# Reshaping a minibinder against a cnidarian histone-fold protein

The binder covered a broad, largely hydrophobic surface, made of helices and neighbouring loops and dotted with charged side chains. That surface belonged to a cnidarian protein containing a transcription factor CBF/NF-Y/archaeal histone domain.

Target sequence: MAAEESENMATQDNNDEELHPATQEEEKPSRMTQFPQTRVRNMMKLDPDLQLANKEAVFLVTRAAELFVEYFAKASYKKTIQGKRKTIQKKDLDATVDDNDEVAFLEGVLD

Starting binder, a 68-residue design with four helices: SDELEEELQEIFAEYGDDPKAFVNAVAERFPDKLGMSADKLLELFGEIAKENPEDVLELAKEVAEENQ

Predicted complex (target, then binder):
């Protein structure tokens, strides 16, 4: 799979039949989960309170976690703006953990 | 998973500014596929985030860039 641009899959394969100039691209998949599902599955299998760790359960937990982190990131970005900065920093995430009970369990996440 | 992704995006579009409501809605939407409480789901989110700090930071930077 080649992703020179967002959906530029013009390279149908990476064999020697490809006439386009080959570029070494970063492995940033456009639709894959950010958190490794294998790691999430293992975590769920070890949890004595959980009964399900099948493919659909792991996907739902993984994707919902990423969406939850998106909320956390948006809340943290408000602190970046309040500090008159353009780039989110660790201190913004830490301050959000300190201010919001809903994410207090994330204390130390970036340590 | 395409159908599950679409359902999650619908829930996020409705509840994305209220994280407790979002987690509650996910747990209620998929009782058979998840089989866990909202509190348990939130606990897992914390464990996942703490196991993957670089991914959390990457997501946060992407969100910040999209909301400038």
């Amino acid at each position: 799979m080649a992703a020179e641009e967002s959906e530029n899959m013009a390279t149908q394969d990476n064999n020697d039949e490809e006439l386009h100039p080959a570029t070494q691209e970063e492995e940033k998949p456009s639709r894959m989960t950010q958190f490794p599902q294998t790691r999430v599955r293992n975590m769920m299998k070890l949890d004595p309170d959980l009964q399900l760790a099948n493919k659909e359960a792991v996907f739902l937990v993984t994707r919902a976690a990423e969406l939850f982190v998106e909320y956390f990131a948006k809340a943290s970005y408000k602190k970046t703006i309040q500090g008159k900065r353009k780039t989110i920093q660790k201190k913004d995430l830490d301050a959000t953990v300190d201010d919001n009970d809903e994410v207090a369990f994330l204390e130390g996440v970036l340590d | 998973s395409d159908e599950l992704e679409e359902e999650l995006q619908e829930i996020f579009a409705e509840y994305g500014d209220d994280p407790k409501a979002f987690v509650n809605a996910v747990a209620e939407r998929f009782p058979d596929k998840l089989g866990m409480s909202a509190d348990k789901l939130l606990e897992l989110f914390g464990e996942i985030a703490k196991e993957n700090p670089e991914d959390v930071l990457e997501l946060a930077k992407e969100v910040a860039e999209e909301n400038q």

The binder's first two helices lay along target residues F59 to Y71. Its third reached from target D47 and L50 across to F68 and F105, and its fourth ran from target F35 toward Y77.

All structures and binding effects here came from calculation rather than experiment. Each mutant was built on, and compared with, the best design so far, called the baseline.

## 1. K40S and V56L

Together, K40S and V56L left predicted affinity about where it was. In the binder's third helix, serine gave up the lysine's salt bridges to target D47 and D49 and its contact with L50. In the fourth, the longer leucine met target V69 and V109 instead of F35. The effects may have cancelled, or both may have been small. The baseline stayed.

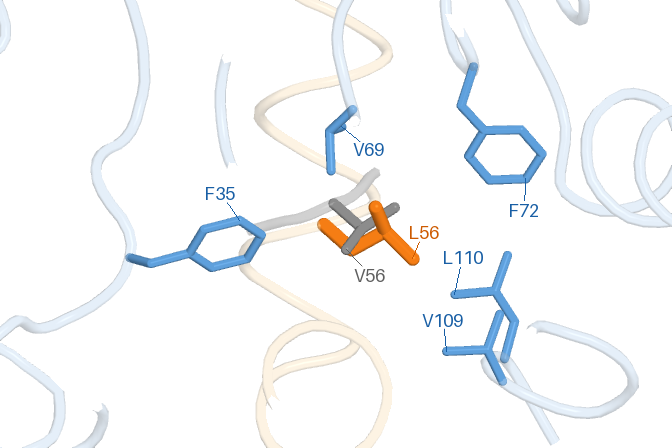
V56L, with the old side chain in gray, the new one in orange, and target F35, V69, F72, V109 and L110 in blue. Throughout, dashed lines are the polar contacts of just the one model drawn; the text goes by what most predictions agree on, which may be fewer bonds.

## 2. E47Q

The calculation was indifferent to E47Q. This third-helix glutamate had rested against target M43, close to the like charge of target D47. Glutamine kept the methionine contact and removed the charge, so any repulsion had probably been mild. The change was not kept.

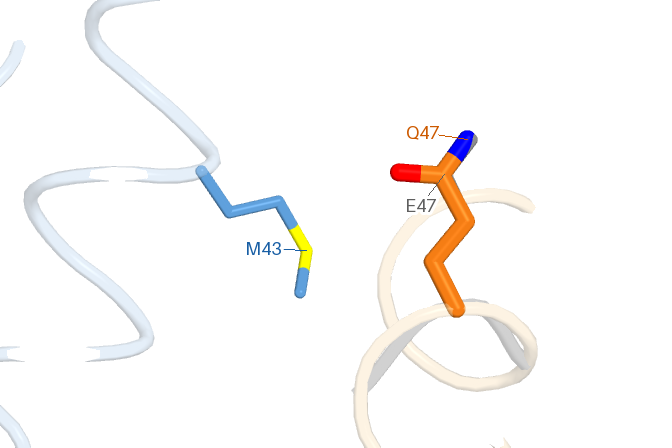
E47Q beside target M43.

## 3. F30I and L41V

Combining F30I with L41V was predicted to weaken binding, and both were dropped. At binder loop position 30, isoleucine still touched target L60, as phenylalanine had. In the third helix, valine lost the leucine's glancing contact with target V61. Smaller side chains may have loosened the packing, but neither change could be blamed individually.

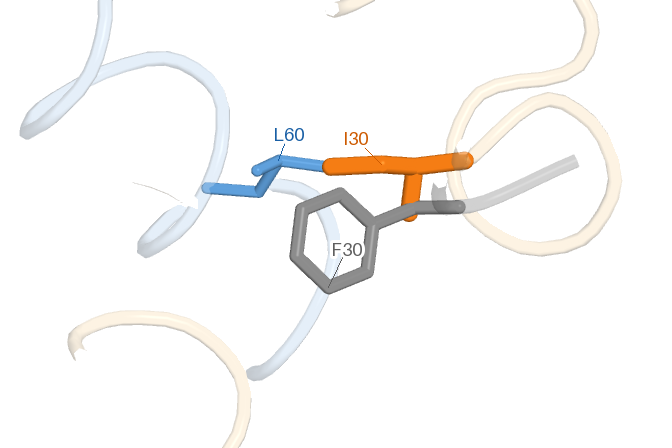
F30I with target L60.

## 4. G16A

G16A made no real difference to predicted binding. Both glycine and alanine only grazed target Y71 from this binder loop, so the added methyl group apparently had little to grip. Glycine remained.

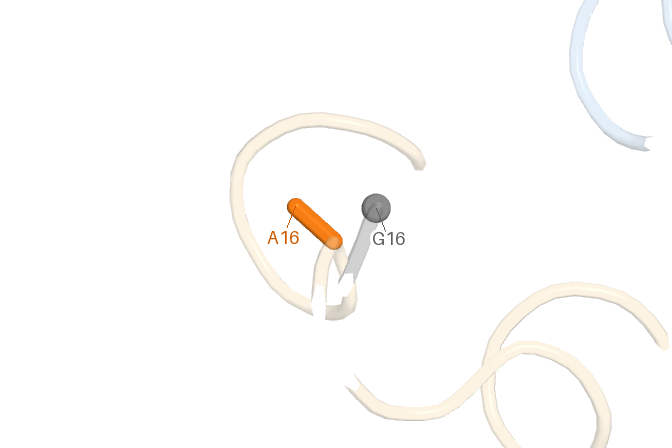
G16A, with no target residue near enough to draw.

## 5. F12I

With F12I, predicted affinity held steady. The first-helix phenylalanine had lain against target L67 and E70, whereas isoleucine reached only L67. That suggested the ring's contact with E70 was dispensable. The baseline was unchanged.

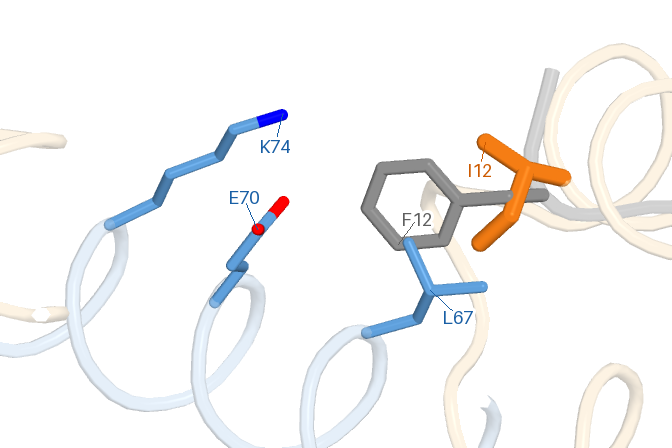
F12I among target L67, E70 and K74.

## 6. D32S

D32S was expected neither to help nor to hurt, and was set aside. Aspartate and serine alike merely brushed target L52 from a binder loop, so the lost charge seemed to matter little at this fringe.

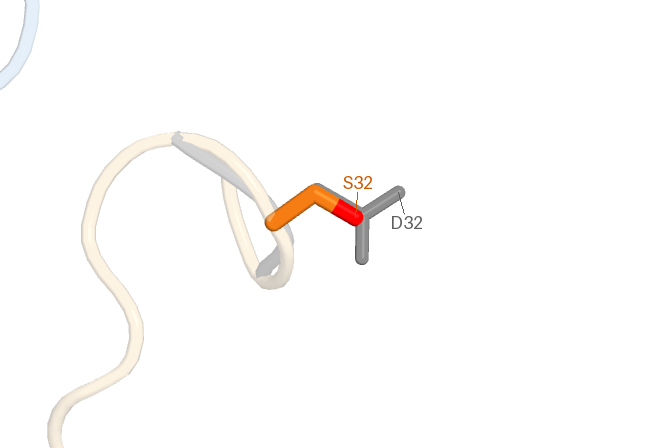
D32S, with no target residue lying close enough to be shown.

## 7. E5Q and G46V

The mutant carrying E5Q and G46V came out level in the calculation. In the binder's first helix, glutamine stayed against target F59 but lost the salt bridge to R63. In the third, valine settled against target F105, where glycine had only skimmed F105 and L106. Hydrophobic contact may have offset the missing ion pair. Neither change went forward.

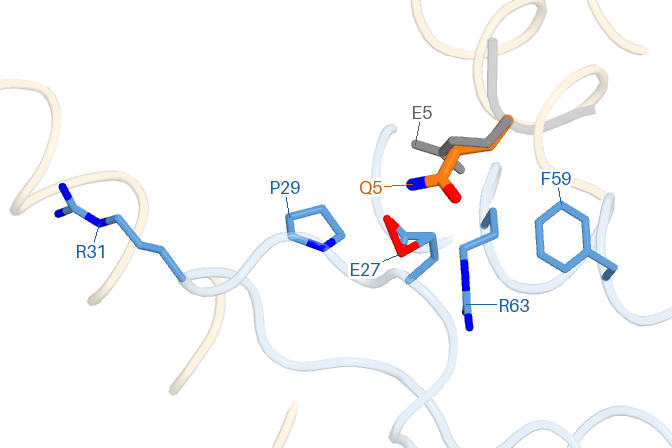
E5Q near target R31, F59 and R63.

## 8. L44Y

L44Y brought a predicted gain and became the new baseline. From the binder's third helix, leucine had touched target L50 and V61. Tyrosine kept both, extended to target M43, M44 and D47, and formed a hydrogen bond with D47.

The likely explanation was a match to a mixed site: a broad ring for the hydrophobic side chains, and a hydroxyl for the carboxylate beside them. Binder E47 also ceased to sit near target D47, although removing that charge had done little in mutant 2.

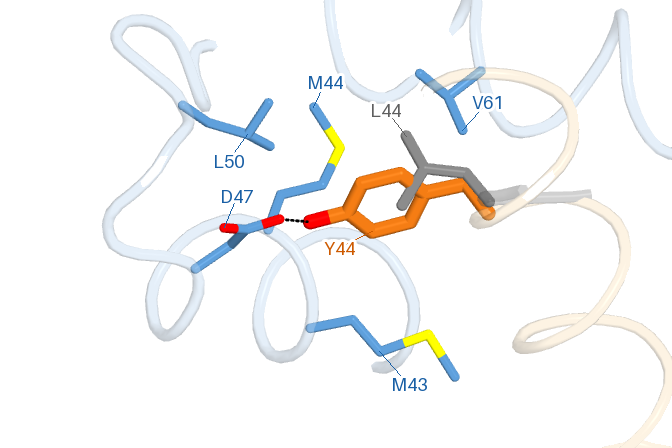
L44Y surrounded by target M43, M44, D47, L50 and V61.

## 9. F12Y

For F12Y, the calculation showed no clear preference. Tyrosine lay against target L67 and E70 just as phenylalanine had, and its hydroxyl added no new interaction with the target. The baseline kept F12.

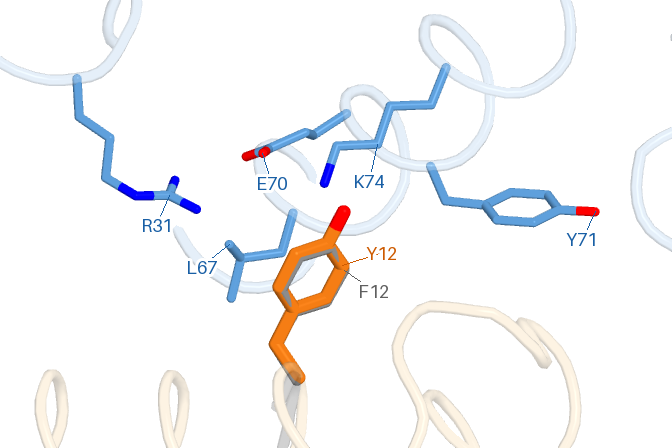
F12Y with target R31, L67, E70, Y71 and K74.

## 10. D55L

Predicted affinity was higher with D55L, which joined L44Y in the baseline. Early in the binder's fourth helix, aspartate had sat against target F35. Leucine held that contact and added target T33. Nearby, binder L59 also reached T33, and binder V56 reached target F72.

A carboxylate is costly to shield from water, so leucine was plausibly a better neighbour for the aromatic ring on this target loop.

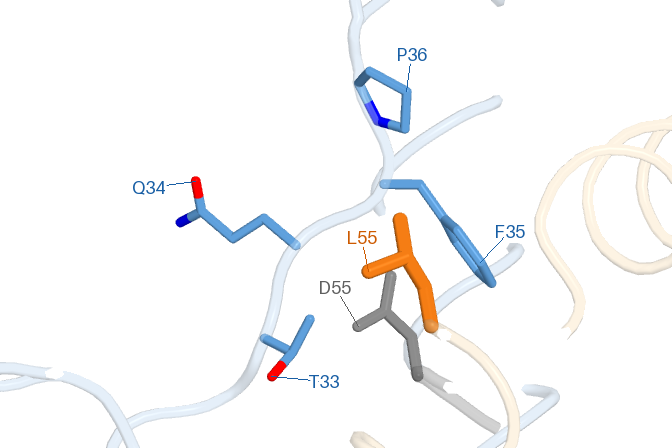
D55L beside target T33, Q34, F35 and P36.

## 11. F12Y

On the updated baseline, F12Y again left predicted binding essentially unchanged and was not adopted. This time tyrosine added a hydrogen bond to the backbone of target Y71 while keeping L67 and E70. Such a bond may do little more than replace one with water.

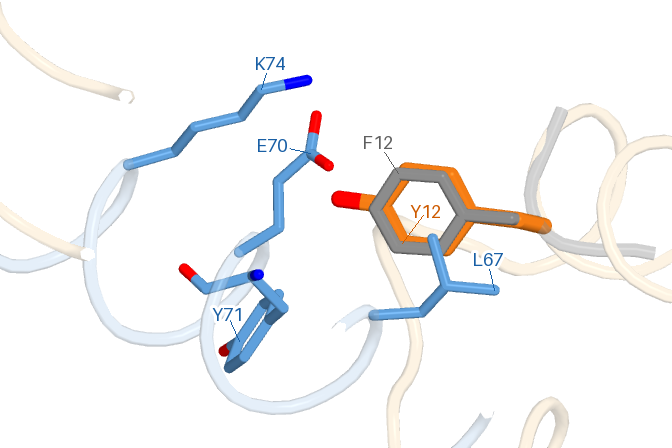
F12Y alongside target L67, E70, Y71 and K74.

## 12. F22Y

F22Y produced neither a predicted gain nor a loss. In the binder's second helix, phenylalanine had contacted target A64 and L67. Tyrosine stayed against A64, hydrogen-bonded to its backbone, and exchanged L67 for F68. This looked like an even trade, and F22 stayed.

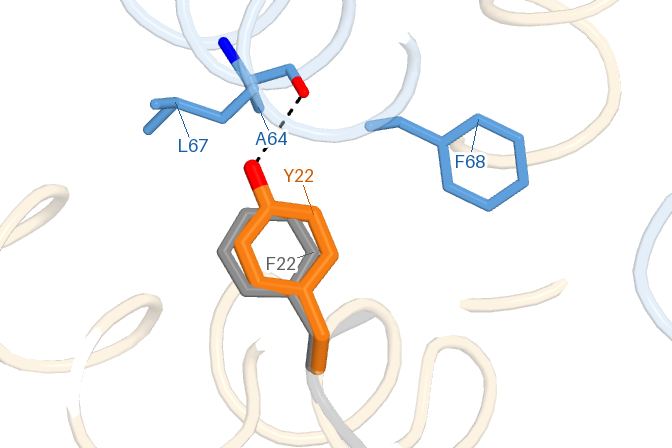
F22Y with target A64, L67 and F68.

## 13. M36I and A49L

Pairing M36I with A49L kept predicted affinity roughly constant. In the binder's third helix, A49 had only just reached target L106 and V109, whereas leucine nestled among F35, F68, V69 and L106. At binder loop position 36, however, methionine's contacts with target L50 and V61 dwindled to isoleucine's light touch on L50. One change may have cost what the other supplied. The pair was not kept.

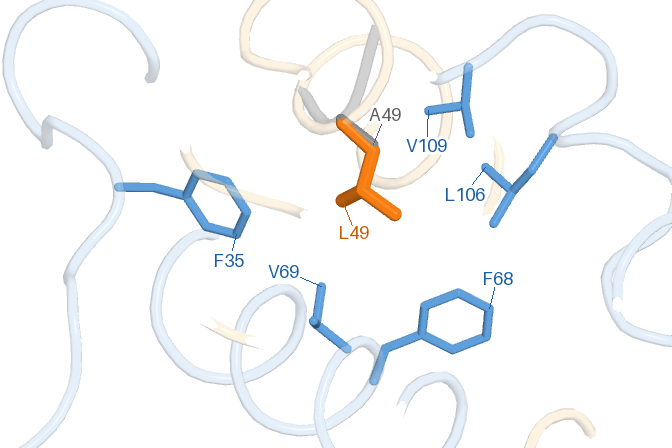
A49L among target F35, F68, V69, L106 and V109.

## 14. P19A and E65T

P19A with E65T gave a large predicted loss, and the baseline stood. At the start of the binder's second helix, alanine retained the proline's contacts with target F68, Y71 and E102. Position 65, in the fourth helix, had no lasting target contact before or after, though binder V56, L59 and A60 lost target L110, T33 and L93, respectively.

The changed residues' own contacts did not explain the loss. Removing a rigid proline, or placing a β-branched threonine in a helix, might have unsettled the binder's shape.

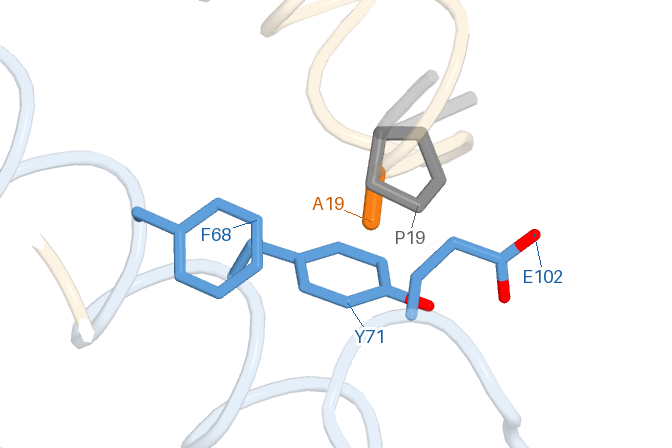
P19A near target F68, Y71 and E102.

## 15. A60P

A60P was strongly disfavored by the calculation and was discarded. Proline touched target A73 and L93, as alanine had, so local contacts offered no explanation. But this position lay within the binder's fourth helix, where proline cannot donate the usual backbone hydrogen bond. A distorted helix was a plausible cause, consistent with binder P53 losing target L110.

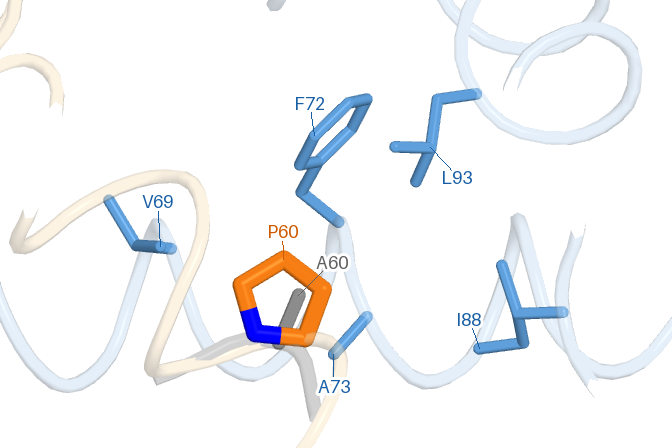
A60P with target V69, F72, A73, I88 and L93.

## 16. A49L and N52F

A49L together with N52F was predicted to strengthen binding, and both entered the baseline. Binder L49 again filled the space among target F35, F68, V69 and L106, which alanine had hardly engaged. In the following binder loop, N52 had touched target F35 and P36 and hydrogen-bonded to R39. Phenylalanine gave up that bond but lay against the same residues.

An aromatic ring can pack well with proline and arginine, and the pair probably enclosed target F35 more fully. Neither change was tried alone, so the credit belonged to the combination.

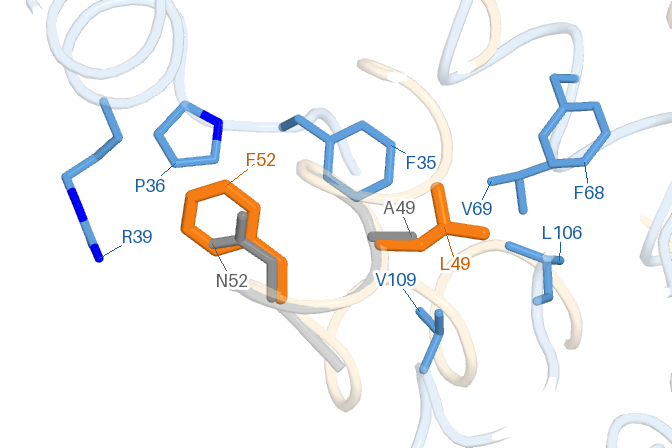
A49L and N52F with target F35, P36, R39, F68, V69, L106 and V109.

## What this target wanted from a binder

The best design carried L44Y, A49L, N52F and D55L. Its predicted affinity was far higher than that of the starting binder, and its interface was modelled with confidence.

Final sequence: SDELEEELQEIFAEYGDDPKAFVNAVAERFPDKLGMSADKLLEYFGEILKEFPELVLELAKEVAEENQ

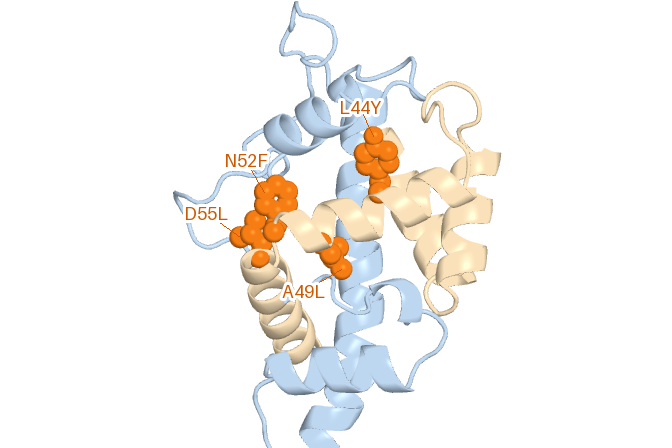
The final complex, with the target in pale blue, the binder in pale orange, and side chains that differ from the start as orange spheres.

The predictions favored hydrophobic coverage around target F35: leucine at binder position 55, and leucine at 49 paired with phenylalanine at 52. At binder position 44, they favored a ring with a polar tip, spanning target M43, M44, L50 and V61 while bonding to D47.

Binder F45, I48, L59 and V63, never varied, supplied further nonpolar contact, while L4, L8, F30 and L34 covered target L60. Binder E5 and K40 formed salt bridges, though each was replaced within a pair of changes at no net predicted cost. Position 12 accepted phenylalanine, isoleucine or tyrosine, and extra hydroxyls at 12 or 22 earned nothing clear.

The predictions argued against shrinking binder F30 and L41 together, and most strongly against combining P19A with E65T or putting proline at position 60, inside the fourth helix.